Edits to a minibinder against a TusA-related sulfurtransferase

The target was a TusA-related sulfurtransferase from Bacillales.

Target sequence: MQGARKEGNKAIIDVRERILNGEHPRNEIFDYVKEAPVGTIFEIHLPRRGQPIITGLESFGMNVIVDDMGPGHFRLTSVKLAEINASQTAESSNTKC

Starting binder sequence: SPKVRRLASDIIGAIAEFETIVANGAEPSNILDIVPVLRRMVRRKLKASGGKLESLARAALRTLDEIERSAREAMAQ

Structure prediction before any mutation:
């Protein structure tokens, strides 16, 4: 996805400029996390706290630490410790709801 | 109790997978970023169990302490 890069086991996802430009990359982040290998570490940079993103990651069974990095910068840290339910990956027929 | 068993399984599974991440050569600095995430998870599960998982949680926290020490040592090299 745009704004993501990998450094070994770590995926760094910086969407601050995209969000400030009016984009809503939440579903892209969720798809990226669902597709990532188990063992991937995520570092997500946001211009606001991003509660909908935190909530979504927690609904996948992940734990999230949020760091306030100063004005207009929050950093979320998490790790993928298990496969996320394959029904979400195989739900192309359910996404029409 | 099914709830307490589920909480225990969550702790055991998360620690085992984190140990796998460490064994697969994750960078020490990334390990150190994740340790507090796992401590938070363990403590929240212990609280949700009404303290019934104290023995398991102590063991899990000791494992995280050992991983943390090893990662700090590797960074000092």
């Amino acid at each position: 996805m745009q704004g993501a890069r990998k450094e070994g086991n770590k995926a760094i996802i910086d969407v601050r400029e995209r969000i400030l430009n009016g984009e809503h990359p939440r579903n892209e982040i969720f798809d990226y996390v669902k597709e990532a290998p188990v063992g991937t570490i995520f570092e997500i940079h946001l211009p606001r706290r991003g509660q909908p993103i935190i909530t979504g990651l927690e609904s996948f069974g992940m734990n999230v630490i949020v760091d306030d990095m100063g004005p207009g910068h929050f950093r979320l840290t998490s790790v993928k410790l298990a496969e996320i339910n394959a029904s979400q990956t195989a739900e192309s027929s359910n996404t029409k709801c | 109790s099914p709830k307490v068993r589920r909480l225990a399984s969550d702790i055991i599974g998360a620690i085992a997978e984190f140990e796998t991440i460490v064994a697969n050569g994750a960078e020490p600095s990334n390990i150190l970023d994740i340790v507090p995430v796992l401590r938070r998870m363990v403590r929240r599960k212990l609280k949700a169990s009404g303290g019934k998982l104290e023995s398991l949680a102590r063991a899990a926290l000791r494992t995280l302490d050992e991983i943390e020490r090893s990662a700090r040592e590797a960074m000092a090299q």

All structures, and all judgments of whether an edit helped binding, hurt it or left it alone, were computed rather than measured.

The starting binder served as the first baseline. V37->A and L38->M changed its second helix, where V37 lay against the target's N63 and I65, and L38 against the target's L81. With these edits applied, contact with the target was predicted to weaken. The variant could not be placed reliably. Alanine may have left a hydrophobic gap, though methionine could also have been responsible.

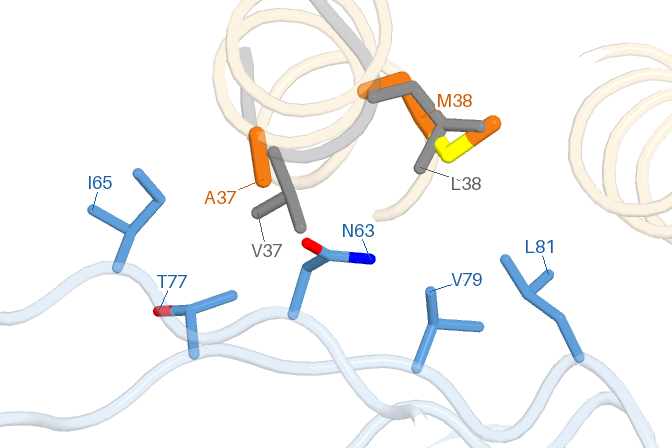
V37->A and L38->M overlaid on the baseline pose near target N63, I65 and L81, with old side chains gray, new ones orange and target residues blue. These views use one predicted model apiece and draw its polar contacts as dashes; the discussion ignores those that don't recur across predictions.

V37->S and M41->N altered the same helix, where V37 touched the target's N63 and I65, and M41 also met N63. In a word, the prediction was worse. No dependable pose emerged. Both edits replaced nonpolar side chains with polar ones, which are costly to bury without hydrogen-bond partners.

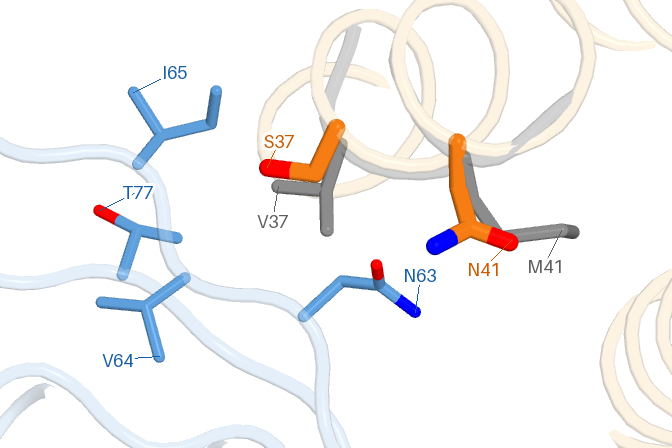
V37->S and M41->N overlaid on the baseline pose near target N63, V64 and I65.

The next variant paired V37->S with N30->Y, replacing an asparagine that hydrogen-bonded to the target's K10. Our calculations indicated that the pair disfavored complex formation. Again the binding position was uncertain. Every variant that shrank V37 had lost ground, suggesting that its bulk mattered, although it was never edited alone.

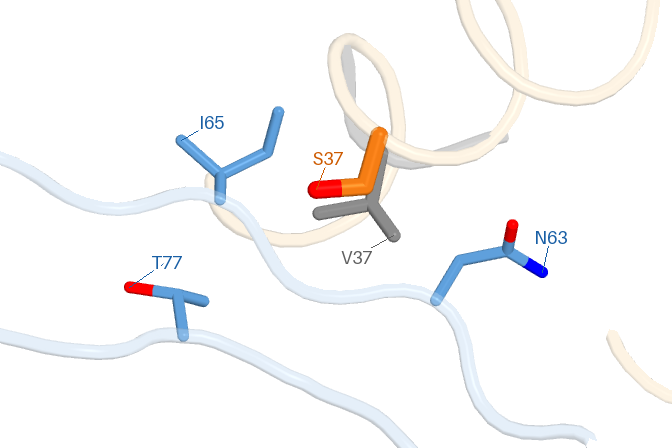
V37->S overlaid on the baseline pose near target N63, I65 and T77.

E17->Y changed the binder's first helix, where the glutamate rested on the target's V38 and L81. With tyrosine there, binding was expected to weaken. The model found no convincing arrangement, perhaps because a large, rigid ring did not fit at this spot.

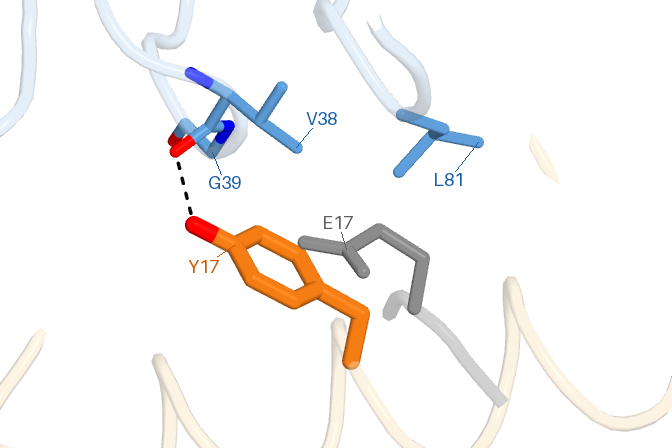
E17->Y beside target V38, G39 and L81.

A14->K and F18->Y replaced first-helix residues that only grazed the target's L81. The computed verdict was worse. Without a trustworthy pose the cause remained open, but both edits added size and polarity near a hydrophobic leucine.

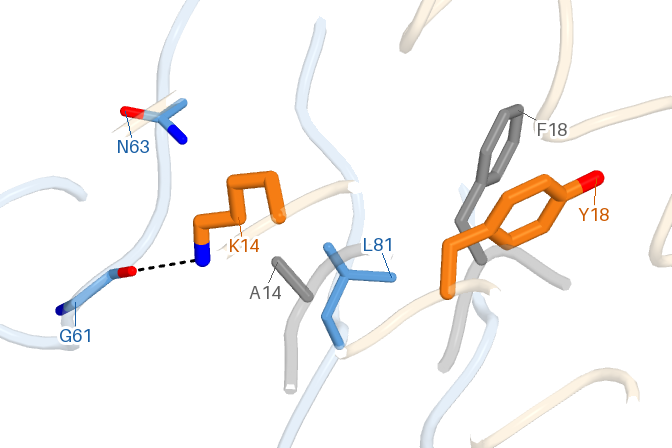
A14->K and F18->Y beside target G61, N63 and L81.

I34->L and R40->I returned to the second helix, where I34 sat on the target's strand residues I41 and V79, and R40 lay along the target's I65. Our calculations indicated a roughly neutral effect, so the baseline stayed. L34 kept the same partners, I40 met the target's N63, and the binder's P36 picked up I65. Leucine probably preserved the hydrophobic fit that isoleucine had supplied.

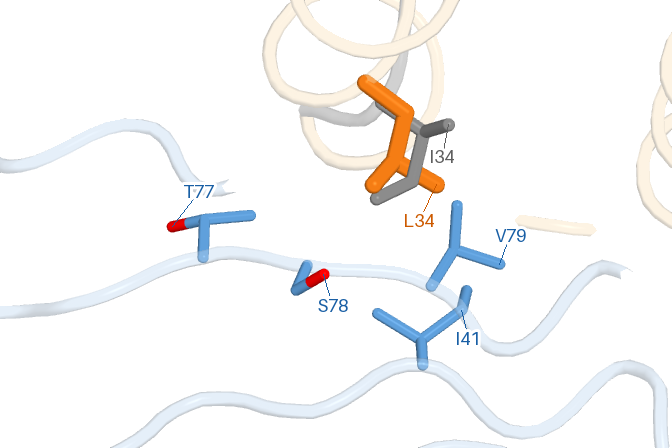
I34->L beside target I41, T77 and V79.

P2->A and N30->D came next. The binder's P2 had no lasting contact, while N30 hydrogen-bonded to the target's K10. With both applied, binding was predicted to strengthen greatly, and this variant became the baseline. A2 stayed clear of the target, and D30 formed a salt bridge with K10. Pairing opposite charges was a plausible source of the gain, though a contribution from A2 could not be excluded.

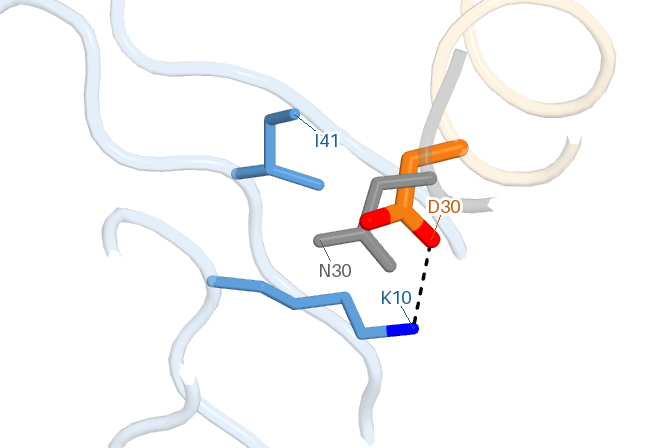
N30->D beside target K10 and I41.

L7->Y and D10->S changed first-helix residues that had no persistent partner on the target. The prediction here was much worse. Neither new residue made a steady contact either, so the contacts did not explain the loss.

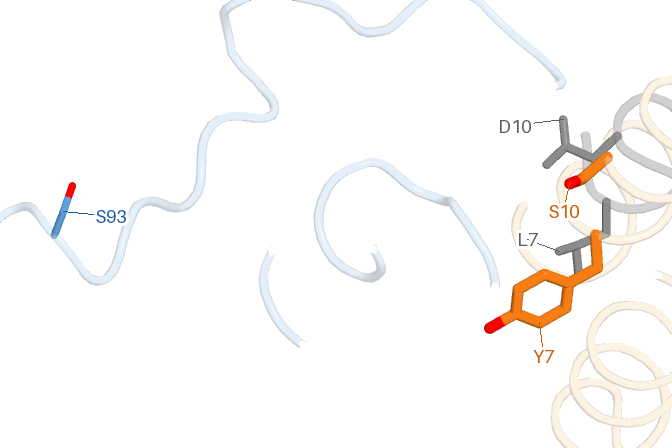
D10->S and L7->Y, with target S93.

D33->W was combined with L38->M. In this baseline, the binder's D33 formed a salt bridge with the target's R75 but sat near the like-charged E43, while L38 touched the target's L81. Our calculations indicated that the pair strongly disfavored complex formation. No reliable pose was found. Tryptophan may have crowded the interface, but L38->M had also appeared in an earlier losing variant.

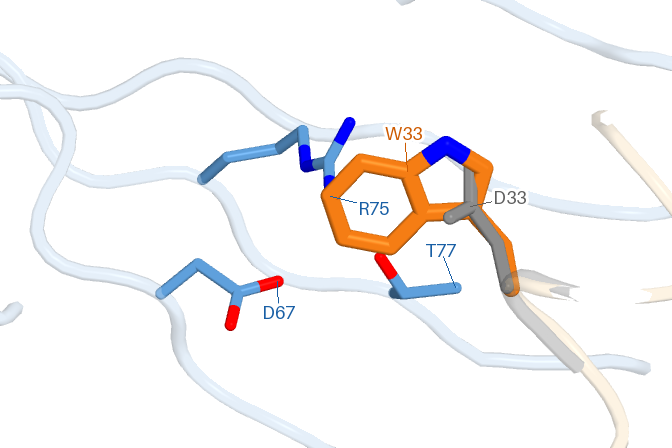
D33->W overlaid on the baseline pose near target D67, R75 and T77.

R6->L and I34->Y replaced a binder arginine with no regular contact and the isoleucine lying on the target's I41 and V79. With these edits, binding was expected to weaken sharply. The binder's placement became uncertain. Since leucine had been tolerated at position 34, tyrosine was plausibly too large or polar, although R6->L was not tested separately.

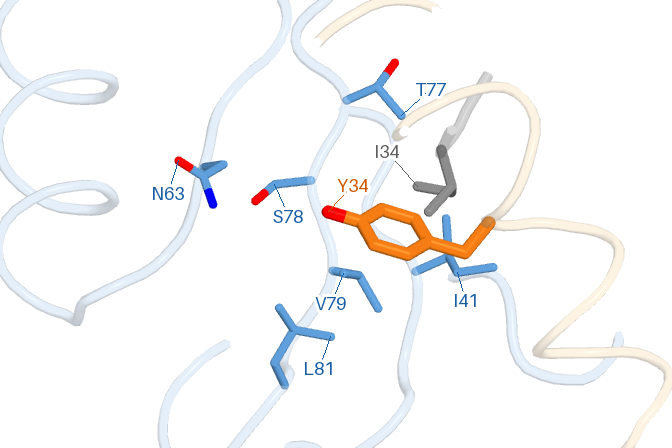
I34->Y beside target I41, T77 and V79.

E17->L and I34->V changed the binder's contacts with the target's V38 and L81, and with I41 and V79, respectively. Summed up in a word, the prediction was neutral, and neither edit was kept. L17 touched the target's G39 and L81, V34 retained its partners, and the binder's R40 reached N63. Position 34 seemed to accept branched aliphatic side chains of modest size.

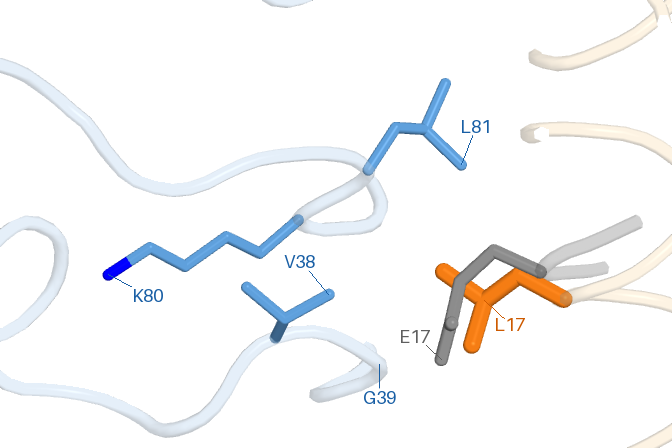
E17->L beside target V38, G39 and L81.

P36->A replaced a second-helix proline that only brushed the target's I65. Our calculations indicated that this edit strongly disfavored complex formation. A36 brushed I65 just as lightly, and the binder's D33 gained contact with the target's T77, which did not explain the drop. Proline may have held the helix in a useful shape.

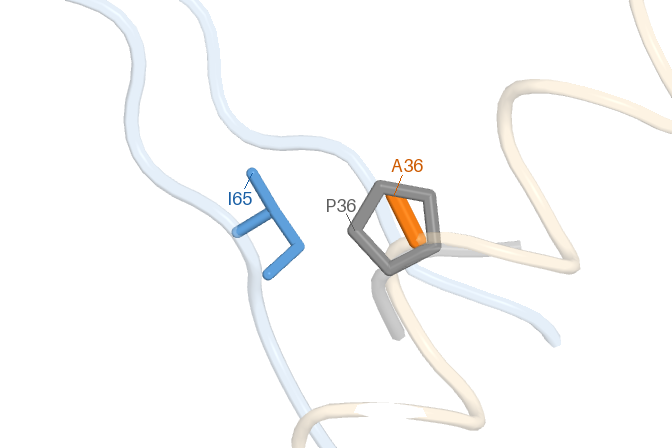
P36->A beside target I65.

A14->S and T20->R altered the first helix, where A14 now rested on the target's L81 and T20 had no stable partner. With both applied, binding was predicted to strengthen, and the variant became the baseline. S14 only skimmed L81, and R20 made no steady contact. The contacts offered no explanation, and neither edit could be credited alone.

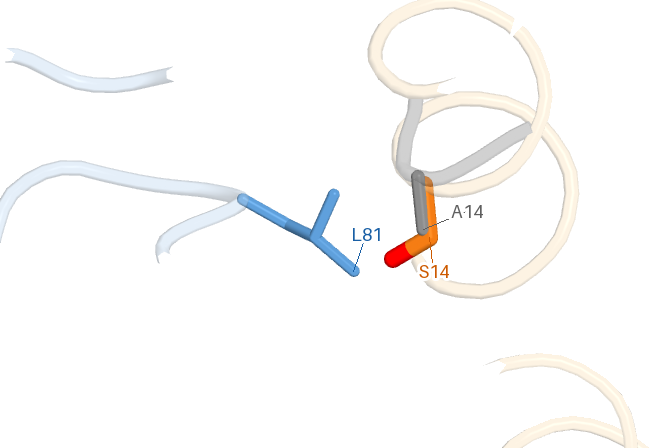
A14->S beside target L81.

D33->S removed the binder aspartate that paired with the target's R75 and lay near its E43. The computed verdict was better, and this variant became the baseline. S33 hydrogen-bonded to the target's N9, and the pose shifted. The binder's D10 now touched the target's N63, S14 hydrogen-bonded to it, and F18 settled against L81. Meanwhile the binder's E17, I21 and D30 lost their contacts with the target's V38, G39 and K10, respectively. A small, neutral side chain probably relieved repulsion from E43 and allowed the new fit. Tryptophan had also removed the charge, so size may have mattered too.

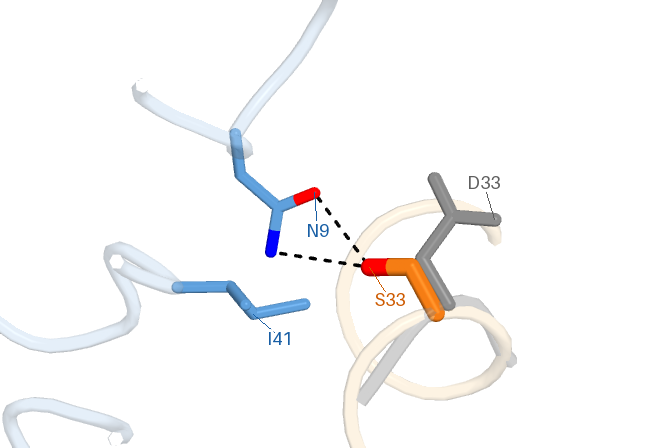
D33->S beside target N9 and I41, with the old binder overlaid on the new pose.

R40->E reversed the charge of a binder residue that lay on the target's I65, formed a salt bridge with D67 and sat near the like-charged R75. Our calculations indicated little effect on complex formation, so the baseline stood. E40 kept only the I65 contact. Losing an attraction and a repulsion together may have roughly balanced out.

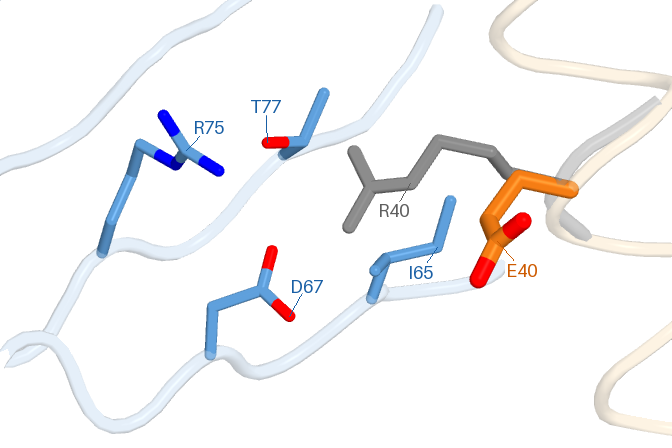
R40->E beside target I65, D67 and R75.

E17->N and D30->T replaced binder residues touching the target's L81 and N9, respectively. With these edits, binding was expected to stay about the same, and they were not kept. Both contacts survived. Having moved away from K10, position 30 apparently no longer needed a negative charge.

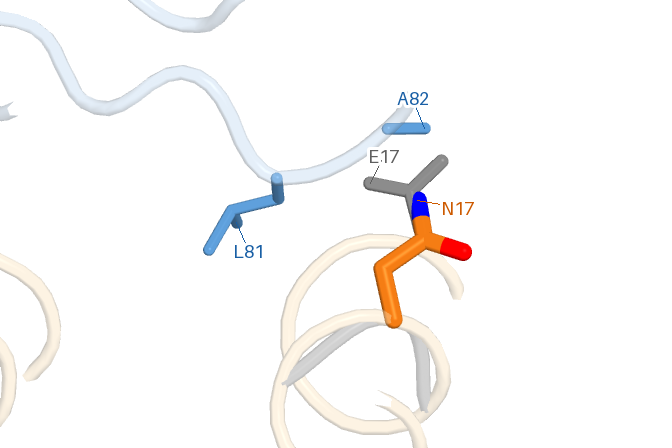
E17->N beside target L81 and A82.

E17->S and D30->N changed the same binder residues, which lay against the target's L81 and N9. Again the one-word prediction was neutral, leaving the baseline in place. S17 and N30 kept those partners, suggesting that neither contact demanded a particular side chain.

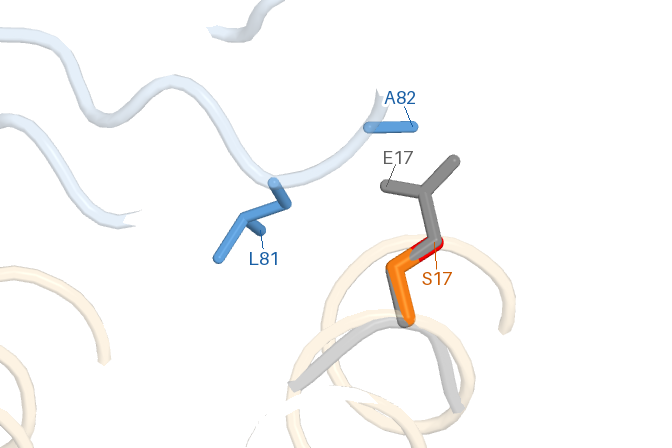
E17->S beside target L81 and A82.

D30->Q was paired with R44->H. The binder's D30 touched the target's N9, while R44 formed a salt bridge with the target's D67 and hydrogen-bonded to the backbone of V66. Our calculations indicated that the pair was about neutral, and it was not adopted. Q30 added a hydrogen bond to N9, H44 exchanged the arginine's polar contacts for contact with the target's I65, and the binder's F18 left L81. The gains may have offset the losses.

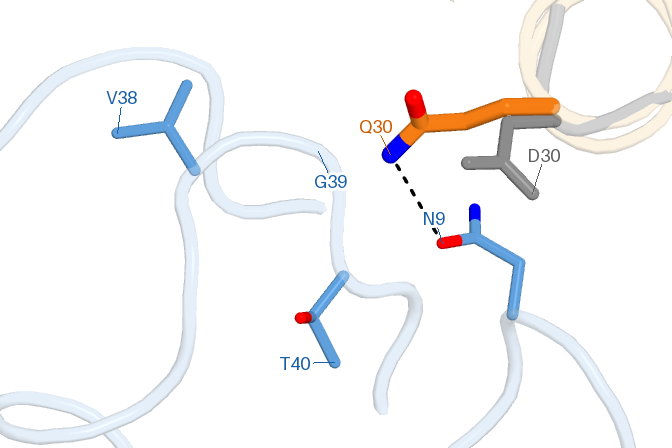
D30->Q beside target N9, V38 and G39.

The best design overall carried P2->A, A14->S, T20->R, N30->D and D33->S. It was predicted to bind far better than the starting binder, with a confidently modelled interface.

Final binder sequence: SAKVRRLASDIIGSIAEFERIVANGAEPSDILSIVPVLRRMVRRKLKASGGKLESLARAALRTLDEIERSAREAMAQ

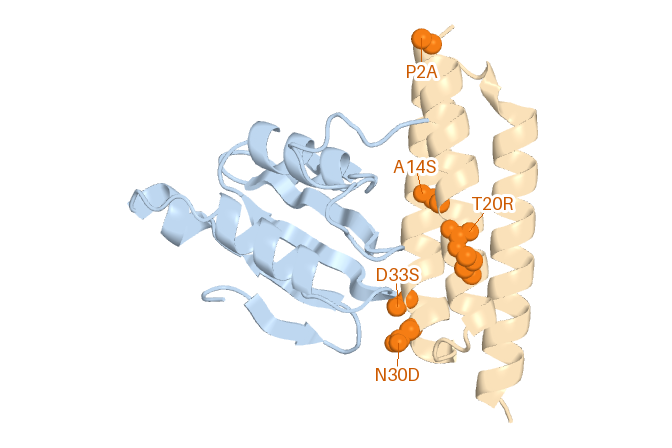
The final complex, with the target pale blue, the binder pale orange and side chains that differ from the start as orange spheres.

The predictions favored a hydrophobic center on the binder's second helix, with I34 and V37 covering the target's I41 and V79, and V37 also reaching T77. Position 34 accepted isoleucine, leucine or valine. From the first helix, E17, F18 and I21 met the target's L81, and position 17 tolerated leucine, asparagine or serine in paired edits.

Around that center, the predictions favored small polar side chains, with the binder's S33 hydrogen-bonding to the target's N9 and S14 to N63, which the binder's D10, M41 and K45 also contacted. Aspartate at binder position 30 suited the pose facing the target's K10, but neutral polar residues served about as well after the shift. The binder's R40 and R44 paired with the target's D67, yet each could be replaced with little predicted change.

The clearest things to avoid, each tested alone, were tyrosine at binder position 17, alanine in place of P36, and retaining aspartate at 33 near the target's E43. Paired edits also argued, less firmly, against large aromatics at binder positions 33 and 34, shrinking V37, methionine at 38, and the combinations A14->K with F18->Y and L7->Y with D10->S.